Q: An aspartate sits in a loop just past a helix of the target, an NADPH-dependent FMN reductase-like domain-containing protein from Actinomycetes. The binder is an antibody Fv.

Target: MKIGVITGTTRPGNVGSFVGKWVAETLADRTDVTIVPVAVADFDLDLLNEPTHPGAANGNYENPKTQKWAAEIAQLDGFLFITPEYNAAPPAAFKNAFDLLFAEWTEKPVGFVGYSYHGAENAIKHWRDIVAIVKMKAVDSQVMLNLGTETVVDGKFQAAEGQAENLNKLLDEVISQLS

Starting design: VH: QVQLQESGPGLVAPSQSLSITCTVSGFSLTKSYVNWVRQPPGKGLEWLGMINPKGRTTYNSALKSRLSISKDNSKSQVFLKMNSLHTDDTARYYCARELSVRFAYWGQGTTVTVSS VL: DIVLTQSPASLSASVGETVTITCRASGNIGINLAWYQQKQGKSPQLLVYYADTLADGVPSRFSGSGSGTQYSLKINSLQPDDFGSYYCQHNTLGATFGGGTKLEIK

Co-folded model of the target and the binder:
């Protein structure tokens, strides 16, 4: 079973890449699943421009970048979405990457790791409504990282004590929902 | 302690089939990914295929028509079968346990020579 | 399918030197790249995963770097025990290895 650790921010040097790396490294020694880091930025995605709505495409996309993205998501059995909160909501680049696909998400479990001064609580609330549309299985727990006290030091995200335990519990819930 | 050990026939004639057994200990095949890799003498590493916890397989596309990977969870064994052998299939064959996009544990390997 | 191209194919260096081995991917693979060392007559050993995360027990004179399509393995202050072959590997839709780099002592 493969769990994608998805980071959705695209600017160089963004905090999300360090958070995503911390999540992946913290979970890397788990034996029950394979942890696969996936950065939206690496796919150079276009804004949705398919002639067929993704909900009707059944995995058949015309844009080659979307095809690569679809192949990446299709191989994953579950997800951890690593999300900031931009203007009380999910970041645009991550939302676009999500919107490009449909079938590749369906019936797969997802957990949320939020990062902001308040742990991205509002972004996660909207994410829960968004992923429900494509029938993903959002787990009840979430990890909320506070950028006021948890920062990047020497190129590594320094999570507060207890956050590694919280992250492992979140992954346990995601694993429990794997089909 | 995680351990993997390959066991194979040593010498096999061309056009016949190769069977290799990977015996594992220290982990459960019902929760693990096992990969097969070969290395011809003096050459690089070539991935052959993988079997996942549920028994699903993925193969190197160039060799897929000749490969079969299976396992017996109760015996802690993974099996590699390769049909229609050529002398080019002479190699050291490894099994390896995968953790999160890396082959963290390797067996010692077993050498198979394909020769008349 | 992703193809990994390692450079150089072989390299000679003296003890105490610093060397860099490169791996180029045919498409963007993010940080999903590992490095292995294989000493003569031995099984491969994991050195680095996630492009720059050192495996347990690997000396800090080894370091990985890169993302996207370009990756490097750097070995500072070469020791006699470091010569052998080095392989990069990508593993998300099945595995593929680079062609290898043979590191020989001058």
């Amino acid at each position: 079973m493969k769990i994608g650790v998805i980071t959705g921010t695209t600017r160089p040097g963004n905090v999300g890449s360090f958070v995503g790396k911390w999540v992946a490294e913290t979970l890397a020694d788990r034996t029950d699943v394979t942890i696969v880091p996936v950065a939206v930025a690496d796919f150079d995605l276009d804004l949705l421009n398919e002639p067929t709505h993704p909900g009707a495409a059944n995995g058949n996309y015309e844009n080659p970048k979307t095809q690569k993205w679809a192949a990446e998501i299709a191989q994953l059995d579950g997800f951890l979405f690593i999300t900031p909160e931009y203007n009380a909501a999910p970041p645009a680049a991550f939302k676009n990457a999500f919107d490009l696909l449909f079938a590749e998400w369906t019936e797969k479990p997802v957990g949320f790791v939020g990062y902001s001064y308040h742990g991205a609580e509002n972004a996660i609330k909207h994410w829960r409504d968004i992923v429900a549309i494509v029938k993903m299985k959002a787990v009840d727990s979430q990890v909320m990282l506070n950028l006021g006290t948890e920062t990047v030091v020497d190129g590594k995200f320094q999570a507060a004590e207890g956050q590694a335990e919280n992250l492992n519990k979140l992954l346990d819930e995601v694993i429990s929902q794997l089909s | 302690q995680v351990q993997l050990q390959e066991s194979g026939p040593g010498l096999v004639a061309p056009s016949q089939s190769l069977s290799i057994t990977c015996t594992v200990s220290g982990f459960s095949l019902t929760k693990s990914y096992v990969n097969w890799v070969r290395q011809p003498p003096g050459k690089g590493l070539e991935w052959l295929g993988m079997i996942n916890p549920k028994g699903r397989t993925t193969y190197n596309s160039a060799l897929k028509s000749r490969l079969s990977i299976s396992k017996d969870n109760s015996k802690s064994q993974v099996f590699l079968k390769m049909n229609s052998l050529h002398t080019d299939d002479t190699a050291r064959y490894y099994c390896a346990r995968e953790l999160s996009v890396r082959f963290a544990y390797w067996g010692q390997g077993t050498t198979v020579t394909v020769s008349s | 399918d992703i193809v990994l191209t390692q450079s150089p194919a072989s390299l000679s260096a003296s003890v105490g030197e610093t060397v860099t081995i490169t791996c180029r991917a045919s498409g963007n693979i993010g940080i999903n790249l590992a490095w292995y060392q294989q000493k003569q007559g031995k099984s491969p050993q994991l050195l680095v995963y996630y492009a720059d995360t050192l495996a347990d027990g690997v000396p800090s004179r080894f370091s990985g770097s890169g993302s996207g399509t370009q990756y490097s393995l750097k070995i500072n202050s070469l020791q006699p025990d470091d010569f052998g072959s080095y392989y990069c590997q990508h593993n998300t839709l099945g595995a593929t290895f680079g062609g290898g780099t043979k590191l020989e002592i001058k």

How do they meet?

A: That aspartate, Asp29, forms a salt bridge with H:Arg102. The antibody also covers the helix bearing Lys21 and Glu25 and the strand from Thr34 to Pro37. H: and L: mark the heavy and light chains, unprefixed residues are the target's, and numbering is sequential along each chain. All structures and binding outcomes here are computed, not measured.

Q: What happens with H:Arg102Ser and L:Asn28Val?

A: The design is predicted to bind far more weakly than the start, our baseline. Serine cannot keep the Asp29 salt bridge, and valine's side chain cannot hydrogen-bond to the Asp42 backbone, L:Asn28's partner. Either loss could matter, but no reliable pose emerges.

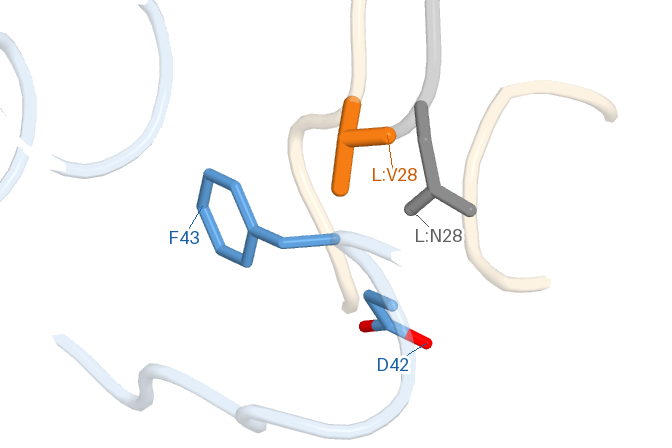
L:Asn28Val beside Asp42 and Phe43, with the old side chain gray, the new one orange and target residues blue. Only one of the repeated predictions is pictured each time, with dashes for its possible hydrogen bonds; the text counts only contacts that most of the models share.

Q: What about L:Thr53Asn with L:Thr92Asp?

A: They are expected to hurt badly. In the baseline, L:Thr53 hydrogen-bonds to Glu25, and the backbone of L:Thr92 to Lys2. The new shapes or added charge may disturb these bonds, though the new contacts are uncertain.

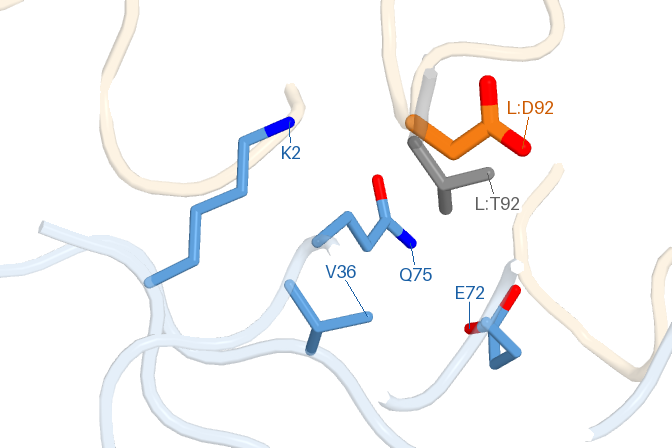
L:Thr92Asp, overlaid on the earlier pose, near Lys2, Val36, Glu72 and Gln75.

Q: And H:Val34Ile, H:Glu98Gln and L:Thr53Ser?

A: This design scores above the baseline and replaces it. L:Ser53 keeps the hydrogen bond and packing with Glu25, H:Ile34 still lacks steady contact, and H:Gln98 still grazes Thr34. H:Ser100 stops packing against Ile35. Removing a negative charge may suit this acidic site, but the contacts do not explain the gain.

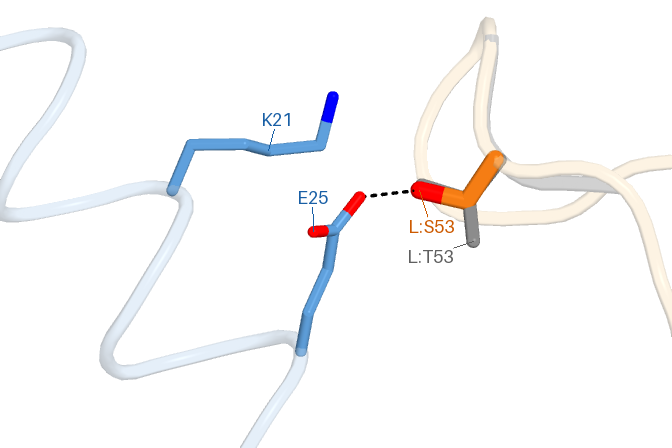
L:Thr53Ser beside Lys21 and Glu25.

Q: How do H:Lys31Asp and L:Thr92Ser fare?

A: The predicted effect is strongly negative. Both original residues hydrogen-bond through their backbones, to Thr31 and Lys2 respectively. The replacements could in principle do likewise, so charge reversal near an acidic loop is a suspect, with no dependable pose to check.

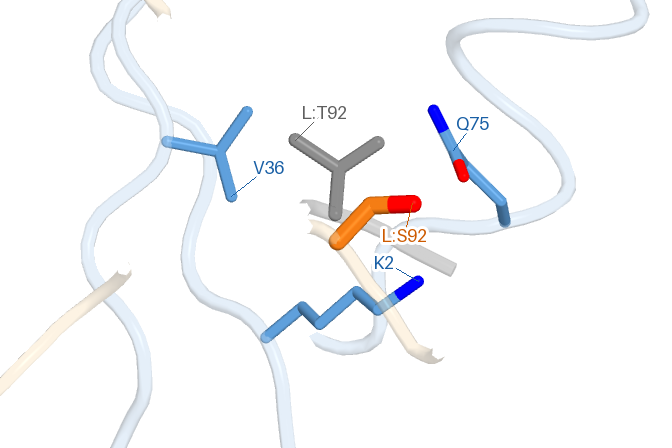
L:Thr92Ser, overlaid on the earlier pose, near Lys2, Val36 and Gln75.

Q: What do H:Tyr33Val and L:Tyr50Leu do?

A: Together they are predicted to be harmless, scoring about level, so the baseline stays. H:Val33 loses the hydrogen bond to the Met1 backbone. L:Leu50 loses one to the Ile35 backbone and leaves Pro37, lying against Lys21, Ala24 and Glu25. Meanwhile, H:Ser100 trades its Ile35 backbone bond for bonds to Leu27 and Ala28, and H:Leu99 settles against Asp29, which may compensate.

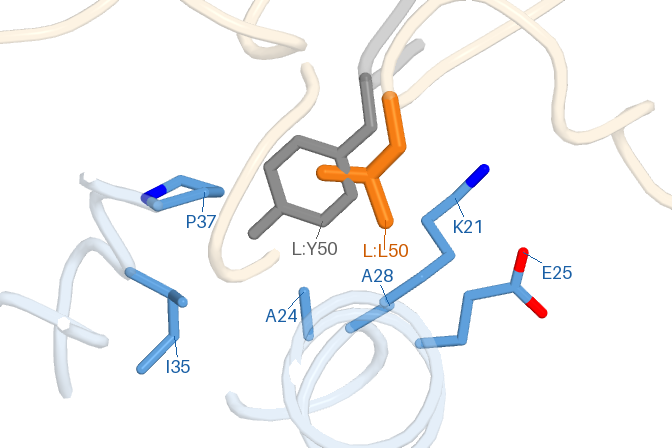
L:Tyr50Leu among Lys21, Ala24, Glu25, Ala28, Ile35 and Pro37.

Q: Suppose L:Tyr50Leu comes with H:Lys31Arg and L:Ser53Lys?

A: That design scores far below the baseline. Its placement is unclear, but the leucine is tolerated in the previous design, so suspicion leans toward the other substitutions. Despite its complementary charge, lysine may be too long for serine's place against Glu25.

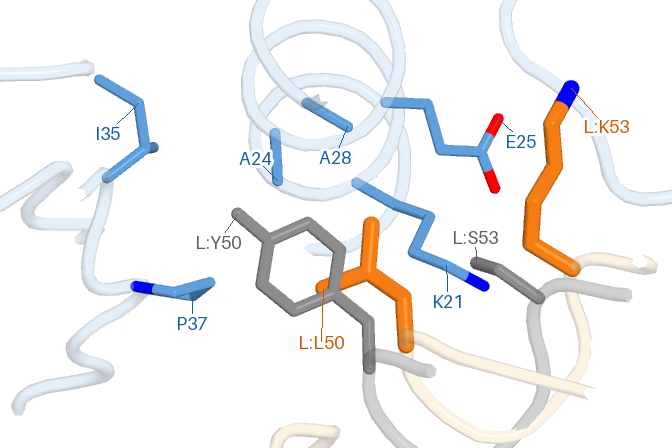
L:Tyr50Leu and L:Ser53Lys near Lys21, Ala24, Glu25 and Ile35.

Q: What of H:Leu99Phe, H:Ala104Ser and L:Thr92Gly?

A: They are predicted to be very harmful. H:Leu99 only brushes Ala28 through Thr31, and H:Ala104 has no steady contact. Phenylalanine might crowd that stretch, or glycine might loosen the backbone that meets Lys2; the modelled complex is too uncertain to say.

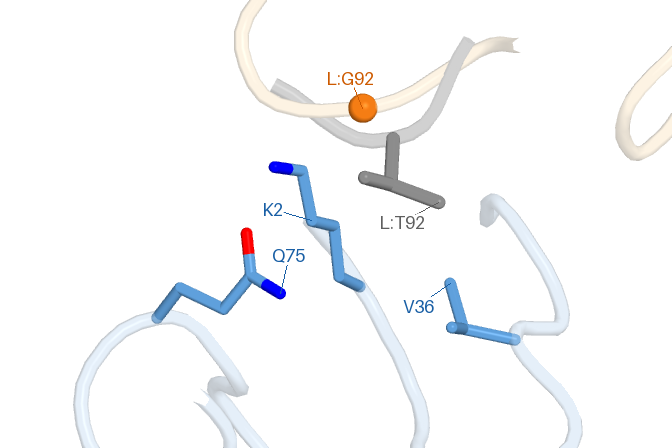
L:Thr92Gly, overlaid on the earlier pose, near Lys2, Val36 and Gln75.

Q: And H:Tyr33Asn, H:Pro53Ala and L:Asp52Asn?

A: The antibody is predicted to bind much more weakly, without a clear pose. Neutral L:Asn52 cannot keep the salt bridge to Lys21. The Met1 hydrogen bond is also at risk, and replacing the proline, which has no steady target contact, could reshape CDR-H2.

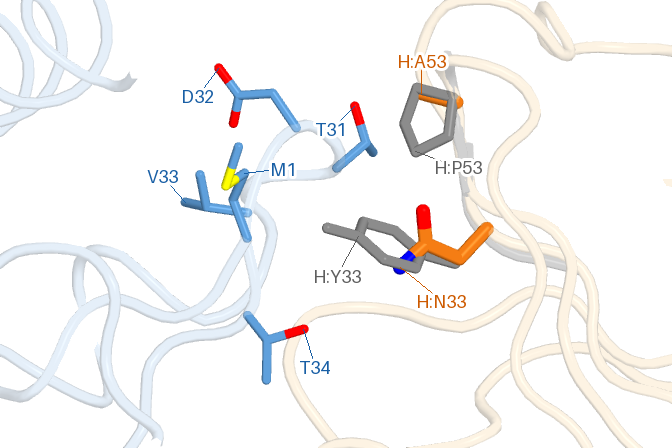
H:Tyr33Asn and H:Pro53Ala, overlaid on the earlier pose, near Met1 and Thr31 through Thr34.

Q: How about H:Arg97His, H:Ser100Arg and L:Ile31Leu?

A: These are expected to hurt severely. H:Ser100 nestles against Ala28 while bonding to the Ile35 backbone, and arginine may not fit there. However, L:Ile31 rests on Lys21 and Pro37, and H:Arg97 skims Thr31. With the new arrangement unresolved, blame cannot be assigned.

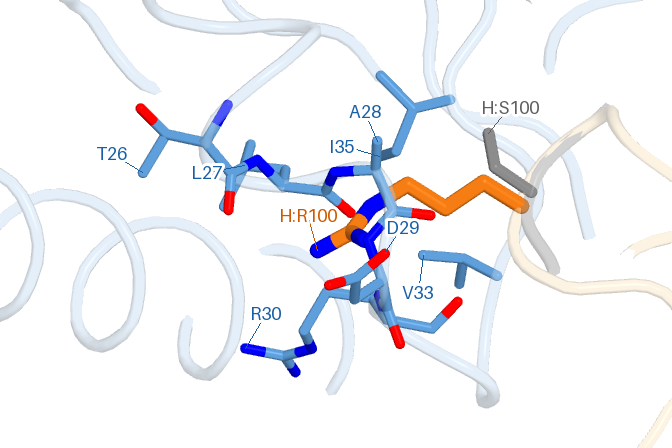
H:Ser100Arg, overlaid on the earlier pose, near Leu27, Ala28, Asp29 and Ile35.

Q: What follows from L:Gly30Asn and L:Ser53Gln?

A: The design scores far below the baseline and has no trustworthy pose. Both substitutions add bulk, one where glycine grazes Asp42 and the other where serine bonds to Glu25, so crowding is plausible.

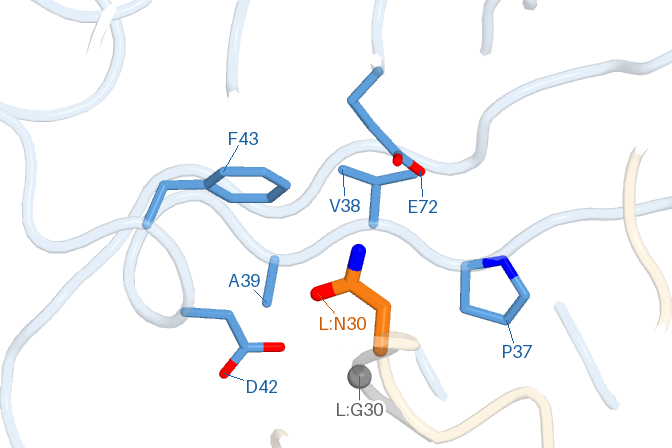
L:Gly30Asn, overlaid on the earlier pose, near Ala39, Asp42 and Phe43.

Q: And H:Ser32Ala with H:Asn52Asp?

A: The predicted effect is positive, making this the baseline. Neither new residue steadily touches the target, and serine's faint contact with Thr31 disappears. Nearby H:Tyr33 gains a hydrogen bond to the Asp32 backbone, suggesting an indirect effect through loop positioning.

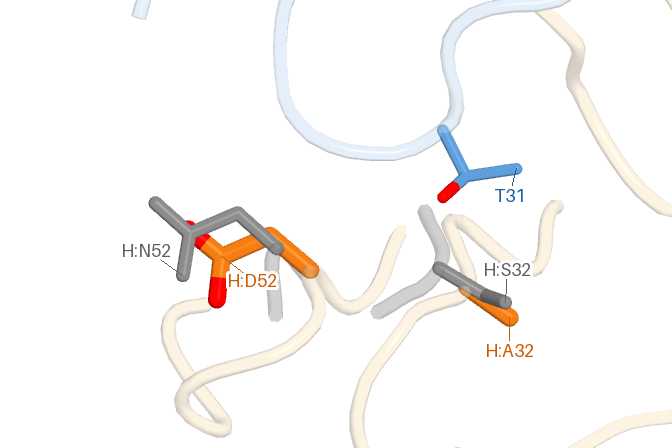
H:Ser32Ala and H:Asn52Asp shown with Thr31.

Q: What about H:Gln98His, H:Ser100Phe and H:Arg102Asn?

A: This CDR-H3 combination is predicted to be highly harmful. H:Gln98 scarcely reaches Thr34, but its companions both contact Ala28. Phenylalanine may overfill serine's space, and asparagine lacks the charge to pair with Asp29. No credible pose confirms either explanation.

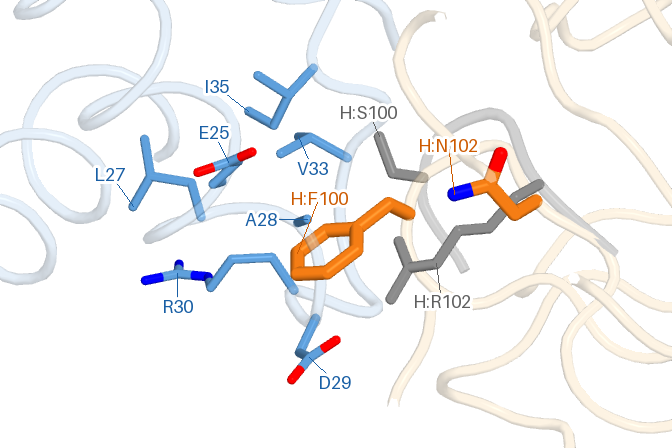
H:Ser100Phe and H:Arg102Asn, overlaid on the earlier pose, near Ala28, Asp29 and Ile35.

Q: How do H:Val101Leu and L:Leu93Val compare?

A: The design is predicted to bind more tightly and becomes the baseline. Where H:Val101 only grazes the strand, the longer leucine packs against Thr34 and Val36, plausibly burying more nonpolar surface. H:Ser100 regains its Ile35 packing, and L:Tyr50 adds packing and a hydrogen bond with Lys21. In exchange, L:Val93 barely reaches Lys2, and the bonds from H:Tyr33 to Asp32 and L:Asn32 to Pro37 disappear. Neither substitution can be credited alone.

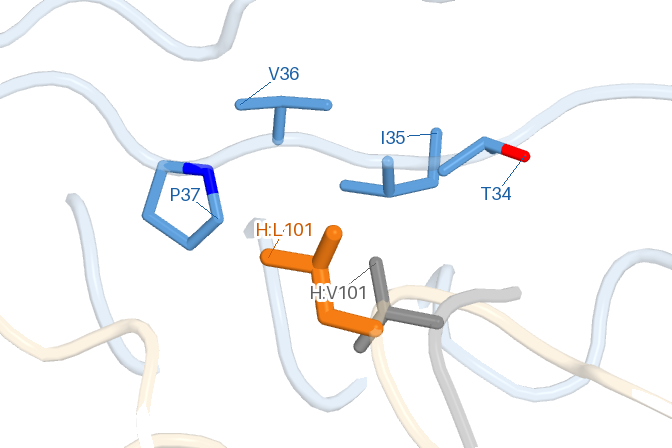
H:Val101Leu beside Thr34, Ile35, Val36 and Pro37.

Q: What happens with H:Leu101Arg and L:Thr92Gln?

A: They are expected to hurt greatly. Arginine would put a charge where leucine covers Thr34 and Val36, while glutamine lengthens a residue that now just brushes Lys2. Either could explain why no convincing pose appears.

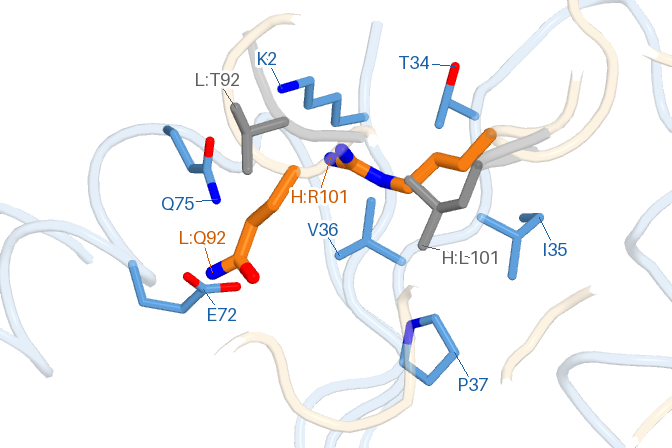
H:Leu101Arg and L:Thr92Gln, overlaid on the earlier pose, near Lys2, Thr34, Val36 and Gln75.

Q: And H:Tyr33Met, H:Arg97Gly and H:Arg102Pro?

A: The predicted effect is sharply negative, and the new contacts are unreliable. Proline forfeits the Asp29 salt bridge and, with glycine, may distort CDR-H3. Methionine also lacks tyrosine's hydroxyl for bonding to Met1.

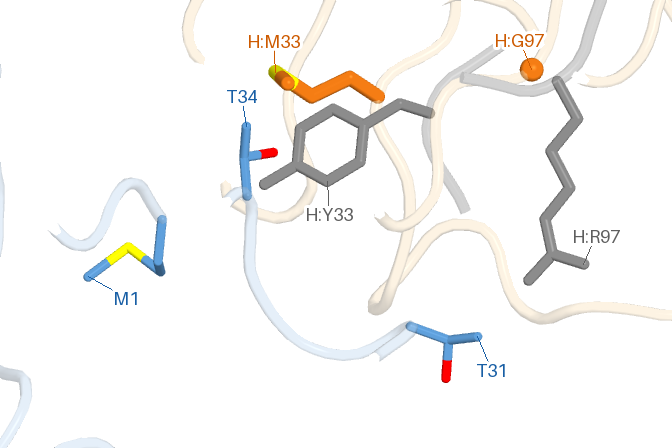
H:Tyr33Met and H:Arg97Gly near Met1, Thr31 and Thr34.

Q: Which design is best overall?

A: The one carrying H:Ser32Ala, H:Val34Ile, H:Asn52Asp, H:Glu98Gln, H:Val101Leu, L:Thr53Ser and L:Leu93Val. It scores far above the start, with a confidently predicted interface.

Its sequence: VH: QVQLQESGPGLVAPSQSLSITCTVSGFSLTKAYINWVRQPPGKGLEWLGMIDPKGRTTYNSALKSRLSISKDNSKSQVFLKMNSLHTDDTARYYCARQLSLRFAYWGQGTTVTVSS VL: DIVLTQSPASLSASVGETVTITCRASGNIGINLAWYQQKQGKSPQLLVYYADSLADGVPSRFSGSGSGTQYSLKINSLQPDDFGSYYCQHNTVGATFGGGTKLEIK

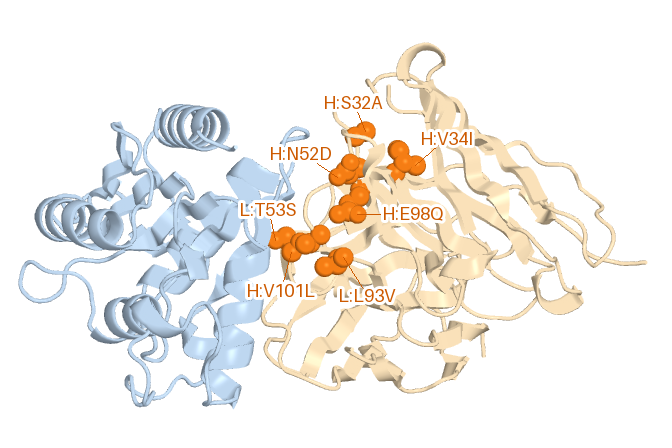
The whole final complex, with the target pale blue, the binder pale orange and side chains that differ from the start as orange spheres.

Q: What does this target want from a binder?

A: The predictions favor a CDR-H3 with small, polar H:Ser100 at the Ile35 backbone, hydrophobic H:Leu101 over Thr34 and Val36, and positive H:Arg102 against Asp29. Along the helix, they favor acidic L:Asp52 opposite Lys21 and a small hydroxyl side chain, as in L:Ser53, at Glu25. L:Ile31 and L:Tyr50 supply packing, though leucine can replace that tyrosine in one combination, and polar L:Asn28 holds the Asp42 backbone.

They disfavor designs that remove either salt bridge, enlarge H:Ser100, put a charge in place of H:Leu101, lengthen L:Ser53 or replace L:Thr92. Since every design combines substitutions, each of these preferences remains an inference.